Scientist: A phenylalanine flanked by leucines and charged residues marks this site on bacterial adenylyl-sulfate kinase, and a nanobody is modelled against it.

Target: MDQKSPNVKWHSYELGGLQQSGQWDYSGCIVWLTGLPASGKSSIAASLHRQLQAGGVRTTVLDGDNLRHGLNRDLGFSSEDRRENVRRTAEVAGLFAGSGSIAIAALVSPLEADRALARAIAAPLPYVEVYVNCPLAICEQRDPKGLYSKARRGEIPLFTGISAPYEKPLAPELELFSGEGDAETAAEAVIRCLQQRGIIAKQV

Starting nanobody: EVQLVESGGGLVQAGESLRLSCAASGSIADALLVGWYRQPPGKQREGVAAIIVGLPDVYAESVKGRFAISKANAKNTVYLQMNSLRPEDTAVYYCKVLKGTNDYWGQGTQVTVSS

How does it sit?

Colleague: Numbering each chain sequentially, the binder's CDR2 covers target Phe96 and its greasy neighbours, while CDR3 meets target Arg87, Arg88 and Glu91. All structures and binding effects here are computed, not measured. Each mutant is compared with the parent, the best design so far.

Scientist: In the binder, Leu32 rests on target Leu71, and Gly100 hydrogen-bonds through its backbone to target Arg88. Does Leu32Lys with Gly100Asn make a better binder?

Colleague: No, a far worse one is predicted, with no reliable pose. Charge against a leucine may be costly, but either change could be responsible.

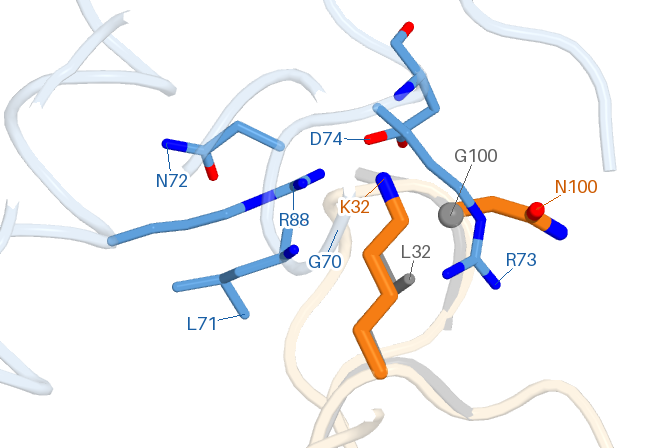
Leu32Lys and Gly100Asn on the parent's pose near target Leu71 and Arg88, with old side chains gray, new ones orange and target residues blue. Dashes in these pictures mark polar contacts in a single prediction; the text goes by what most predictions agree on, which may be fewer bonds.

Scientist: CDR2's Ile52 touches target Leu71, Val92 and Phe96. How would you characterise Ile52Val?

Colleague: Essentially unchanged binding is predicted. Valine keeps Leu71 and Val92 but loses Phe96, a contact that seems dispensable from this position.

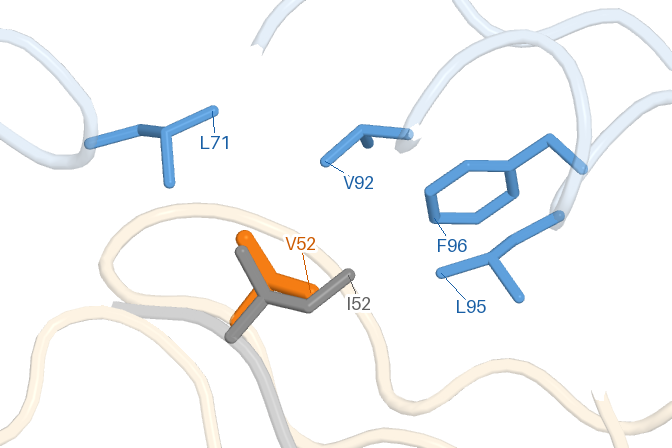
Ile52Val beside target Leu71, Val92 and Phe96.

Scientist: CDR1's Leu33 only grazes target Val92 and Leu95. Is Leu33Ile expected to keep, gain or lose binding?

Colleague: It is likely to gain a great deal, and becomes the parent. Isoleucine contacts target Leu71, so its earlier branching may fit this greasy surface better.

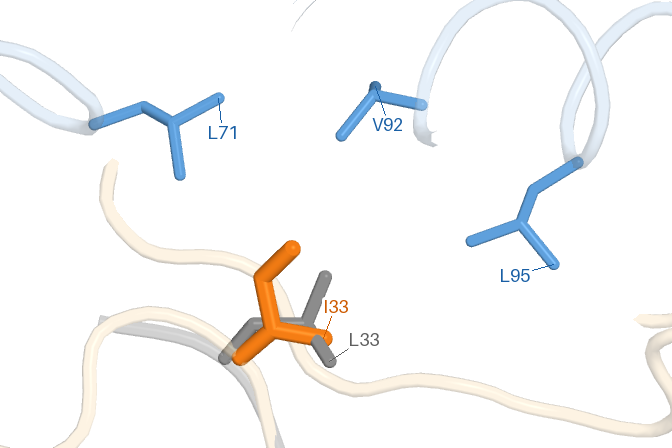
Leu33Ile with target Leu71, Val92 and Leu95.

Scientist: In CDR3, Lys96 salt-bridges target Glu91 near Arg87, and Leu98 lies against target Arg88. Does Lys96Asn with Leu98Asp help?

Colleague: No, predicted binding is far worse, and no dependable pose emerges. Losing the salt bridge, the nonpolar packing or both could explain it.

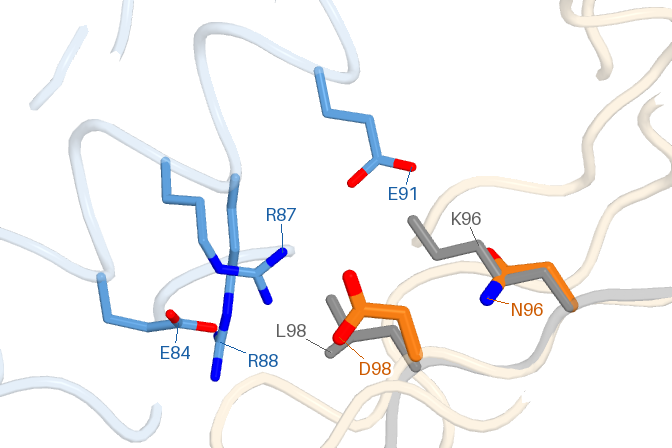
Lys96Asn and Leu98Asp on the parent's pose near target Arg87, Arg88 and Glu91.

Scientist: CDR2's Leu55 contacts target Leu62 and Phe96, while Tyr59 brushes target Ser99. What is the outcome of Leu55Phe with Tyr59Leu?

Colleague: Improved binding is predicted, making this the parent. Phe55 adds target Thr60 and Leu67, while Leu59 stays peripheral. Binder Ile33 loses target Leu71, and Val53 loses target Gly70. The ring plausibly fills the patch better, though neither change is isolated.

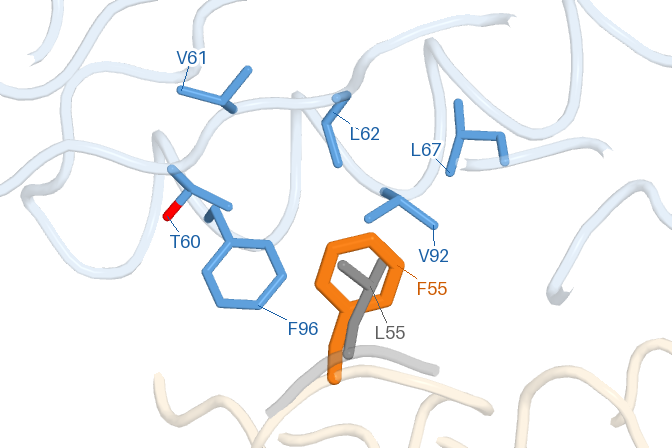
Leu55Phe among target Thr60, Leu62, Leu67 and Phe96.

Scientist: Ile52 now touches target Val92, and Leu59 skims target Ser99. Should Ile52His with Leu59Gly keep, gain or lose binding?

Colleague: It is likely to lose heavily, leaving the pose uncertain. Polar histidine may suit this greasy spot poorly, or glycine may loosen the binder's backbone.

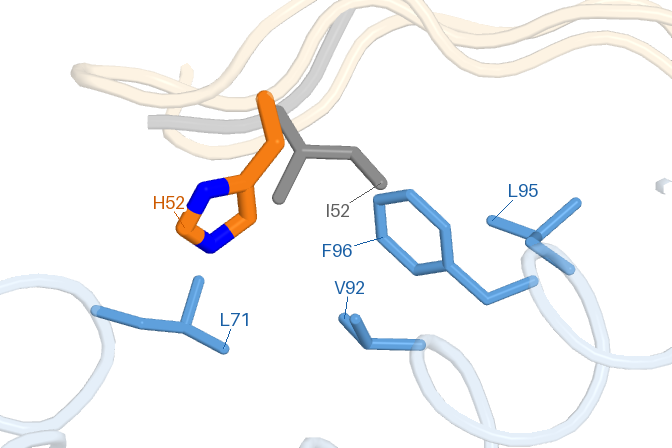
Ile52His on the parent's pose near target Val92, Leu95 and Phe96.

Scientist: Phe55 nestles among target Thr60, Leu62, Leu67 and Phe96, which Pro56 just reaches. Does Phe55Tyr with Pro56Tyr make a better binder?

Colleague: No, a much worse one is predicted, without a convincing pose. A buried hydroxyl could be costly, as could losing the proline's hold on loop shape.

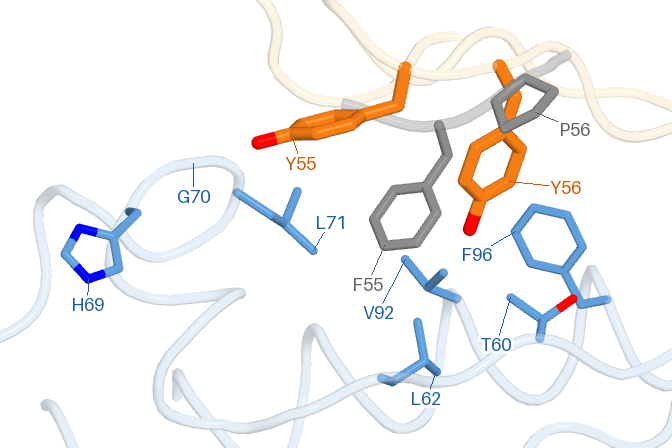
Phe55Tyr and Pro56Tyr on the parent's pose near target Leu62 and Phe96.

Scientist: With Phe55 in that patch and Leu59 at the edge of target Ser99, characterise Phe55Ser with Leu59Ile.

Colleague: Severely impaired binding is predicted, with no trustworthy pose. Small, polar serine would leave the patch unfilled, although the second change may contribute.

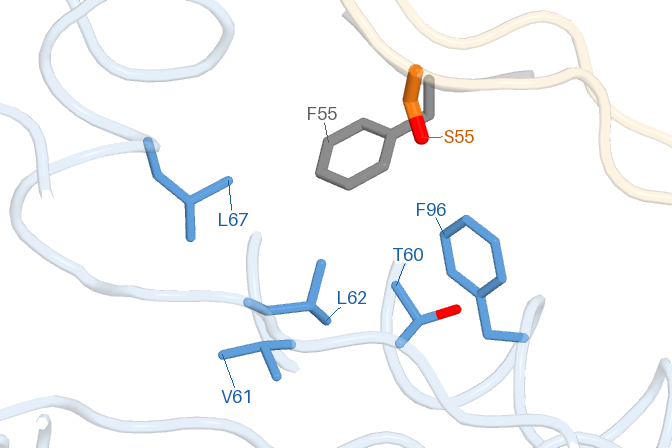
Phe55Ser near target Thr60, Leu62, Leu67 and Phe96.

Scientist: CDR3's Asn102 has no lasting target contact. What should I expect from Asn102Gly?

Colleague: It is likely to keep about the same binding, so the parent stays. Glycine makes no steady contact either, which may explain the tolerance. Binder Ile33 regains target Leu71, while Thr101 loses target Glu84.

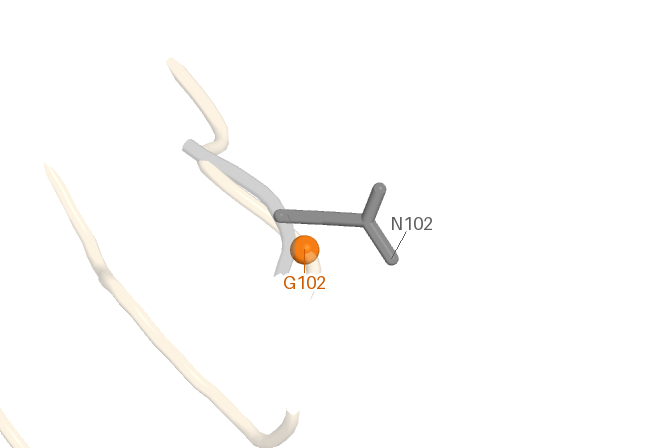
Asn102Gly, with no target residue close enough to draw.

Scientist: Gly100's backbone bonds to target Arg88. Does Gly100Ala improve binding?

Colleague: No, predicted binding is worse. The hydrogen bond survives, so the contacts don't explain the drop.

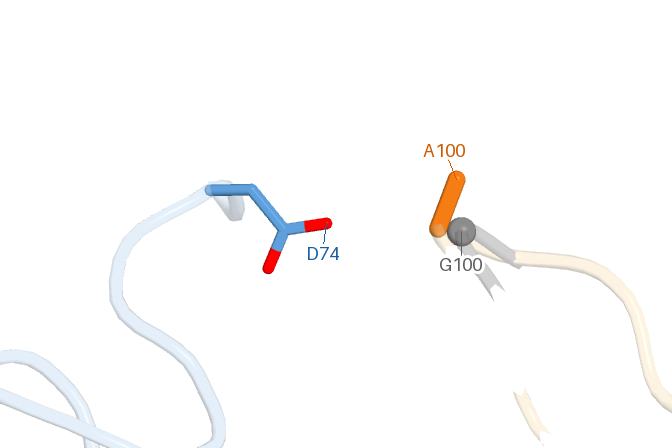
Gly100Ala near target Asp74.

Scientist: CDR3's Thr101 leans on target Glu84. How would you describe Thr101Tyr?

Colleague: Improved binding is predicted, and it becomes the parent. Tyrosine lies against target Leu75, Glu80, Asp81 and Glu84 and hydrogen-bonds to Asp81. A broad ring with a polar tip probably suits this acidic edge. Binder Tyr37 loses a hydrogen bond to target Glu91, while Lys96 is no longer near the like charge of target Arg87.

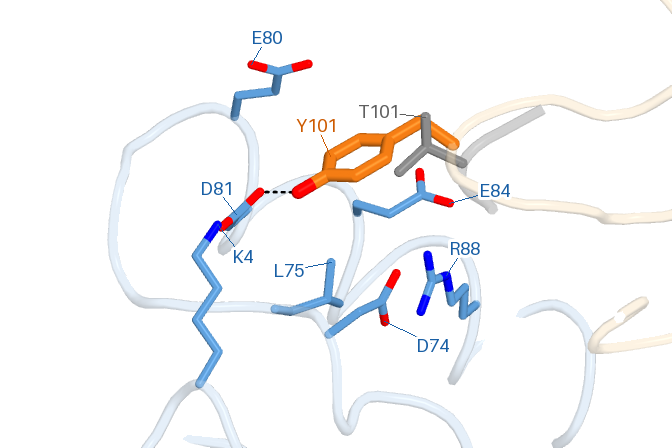
Thr101Tyr with target Leu75, Glu80, Asp81 and Glu84.

Scientist: CDR2's Ala50 and Ile52 both touch target Leu95, and Ile52 also meets Val92. Would Ala50Lys with Ile52Met keep, gain or lose binding?

Colleague: It is likely to lose a great deal, and the pose is unresolved. A long, charged lysine may not fit against Leu95, though methionine could share the blame.

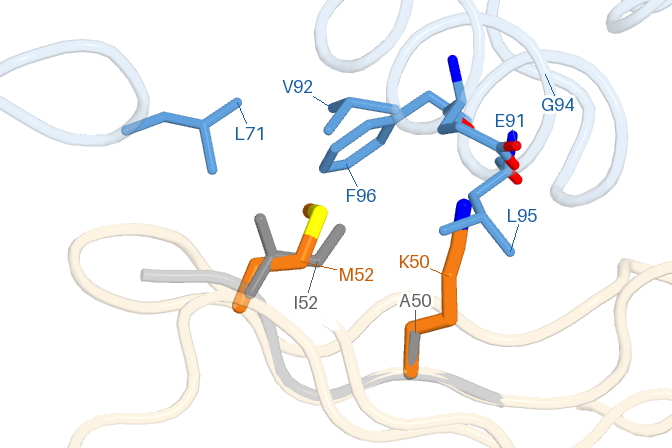
Ala50Lys and Ile52Met on the parent's pose near target Val92 and Leu95.

Scientist: Leu32 now rests on target Arg88, and Phe55 still fills the patch by target Phe96. Does Leu32Phe with Phe55Ser make a better binder?

Colleague: No, a far worse one is predicted, with no credible pose. Both Ser55 mutants fare badly, which suggests the ring matters, but each carries another change.

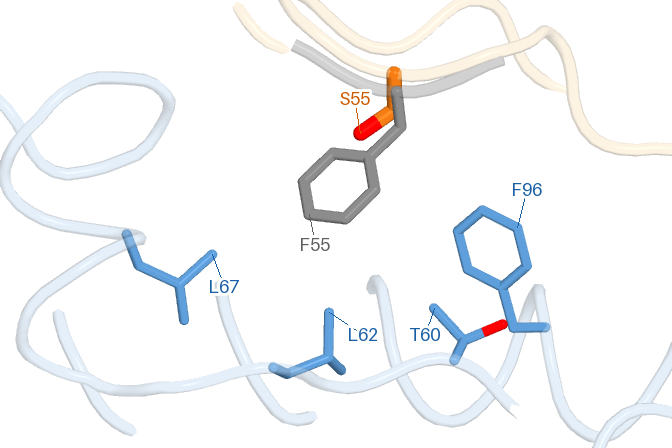
Phe55Ser on the parent's pose near target Leu62, Leu67 and Phe96.

Scientist: Given Ala50's contact with target Leu95, characterise Ala50Asp alone.

Colleague: Greatly impaired binding is predicted, and no pose is well supported. As with lysine, the likely problem is extra bulk and charge against a nonpolar surface.

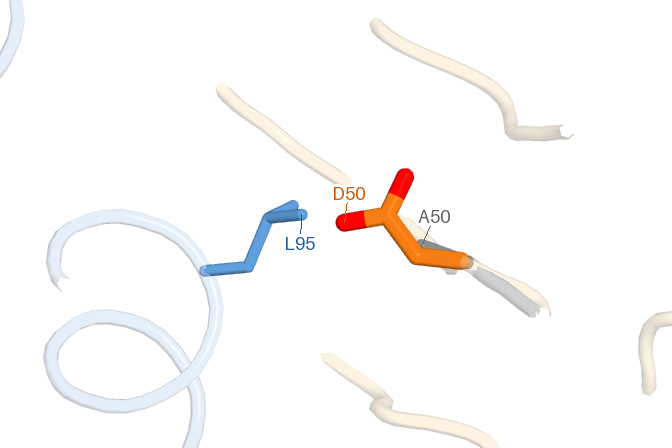
Ala50Asp on the parent's pose beside target Leu95.

Scientist: Back at Gly100 and its bond to target Arg88, what is expected of Gly100Asp?

Colleague: It is likely to keep about the same binding, and the parent stays. The backbone bond persists. Negative charge near the arginine might offset the cost of a side chain, though no salt bridge appears.

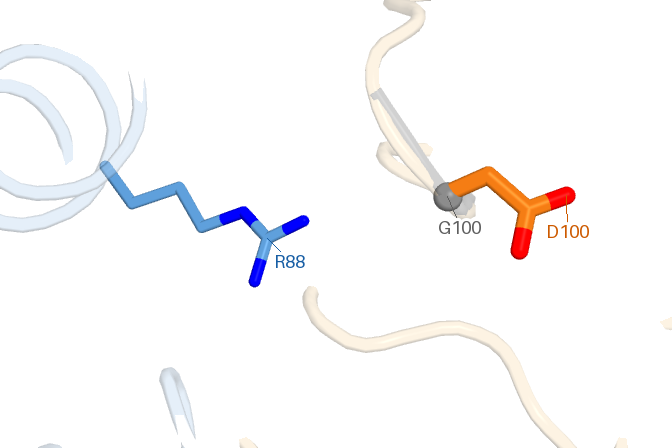
Gly100Asp beside target Arg88.

Scientist: Phe55 spans target Thr60, Leu62, Leu67 and Phe96, and Gly100 holds target Arg88. Does Phe55Leu with Gly100Thr help?

Colleague: No, predicted binding is worse. Leu55 touches only target Val92, while Thr100 hydrogen-bonds to target Asp74 and Arg88. Binder Tyr101 loses target Leu75 and its packing against Asp81, Leu98 shifts to target Arg87 and Glu91, and Leu32 regains target Leu71. Lost aromatic packing may outweigh the gains, but the two changes can't be separated.

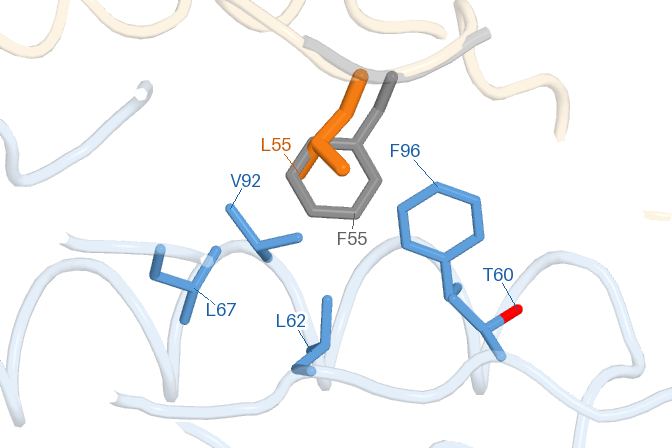
Phe55Leu near target Leu62, Val92 and Phe96.

Scientist: Which design is best overall?

Colleague: The one carrying Leu33Ile, Leu55Phe, Tyr59Leu and Thr101Tyr. It is predicted to bind far better than the start, with a confidently modelled interface.

Final nanobody: EVQLVESGGGLVQAGESLRLSCAASGSIADALIVGWYRQPPGKQREGVAAIIVGFPDVLAESVKGRFAISKANAKNTVYLQMNSLRPEDTAVYYCKVLKGYNDYWGQGTQVTVSS

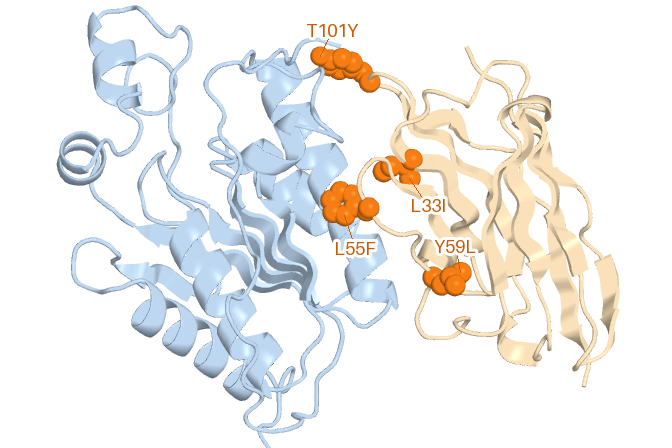
The final complex, with the target pale blue, the binder pale orange and the changed side chains as orange spheres.

Scientist: What does this target want from a binder?

Colleague: The predictions favor nonpolar cover over target Leu62, Leu67, Val92, Leu95 and Phe96. On the binder, that means phenylalanine at 55, alanine at 50 and isoleucine or valine at 52, supported by Tyr37 and Val58. Isoleucine beats leucine at 33, even without a steady final contact.

On the charged side, they favor tyrosine at 101 reaching target Asp81, and glycine or aspartate at 100 bonding to target Arg88. The best design also keeps binder Leu32 and Leu98 against Arg88, Lys96 paired with target Glu91, Asp103 paired with target Arg87, and Glu61 bonded backbone to backbone with target Gly98.

Avoid aspartate at 50 and alanine at 100. Polar replacements at 32, 52 or 55, and giving up Lys96 and Leu98, also look unfavorable, though that evidence comes only from paired changes.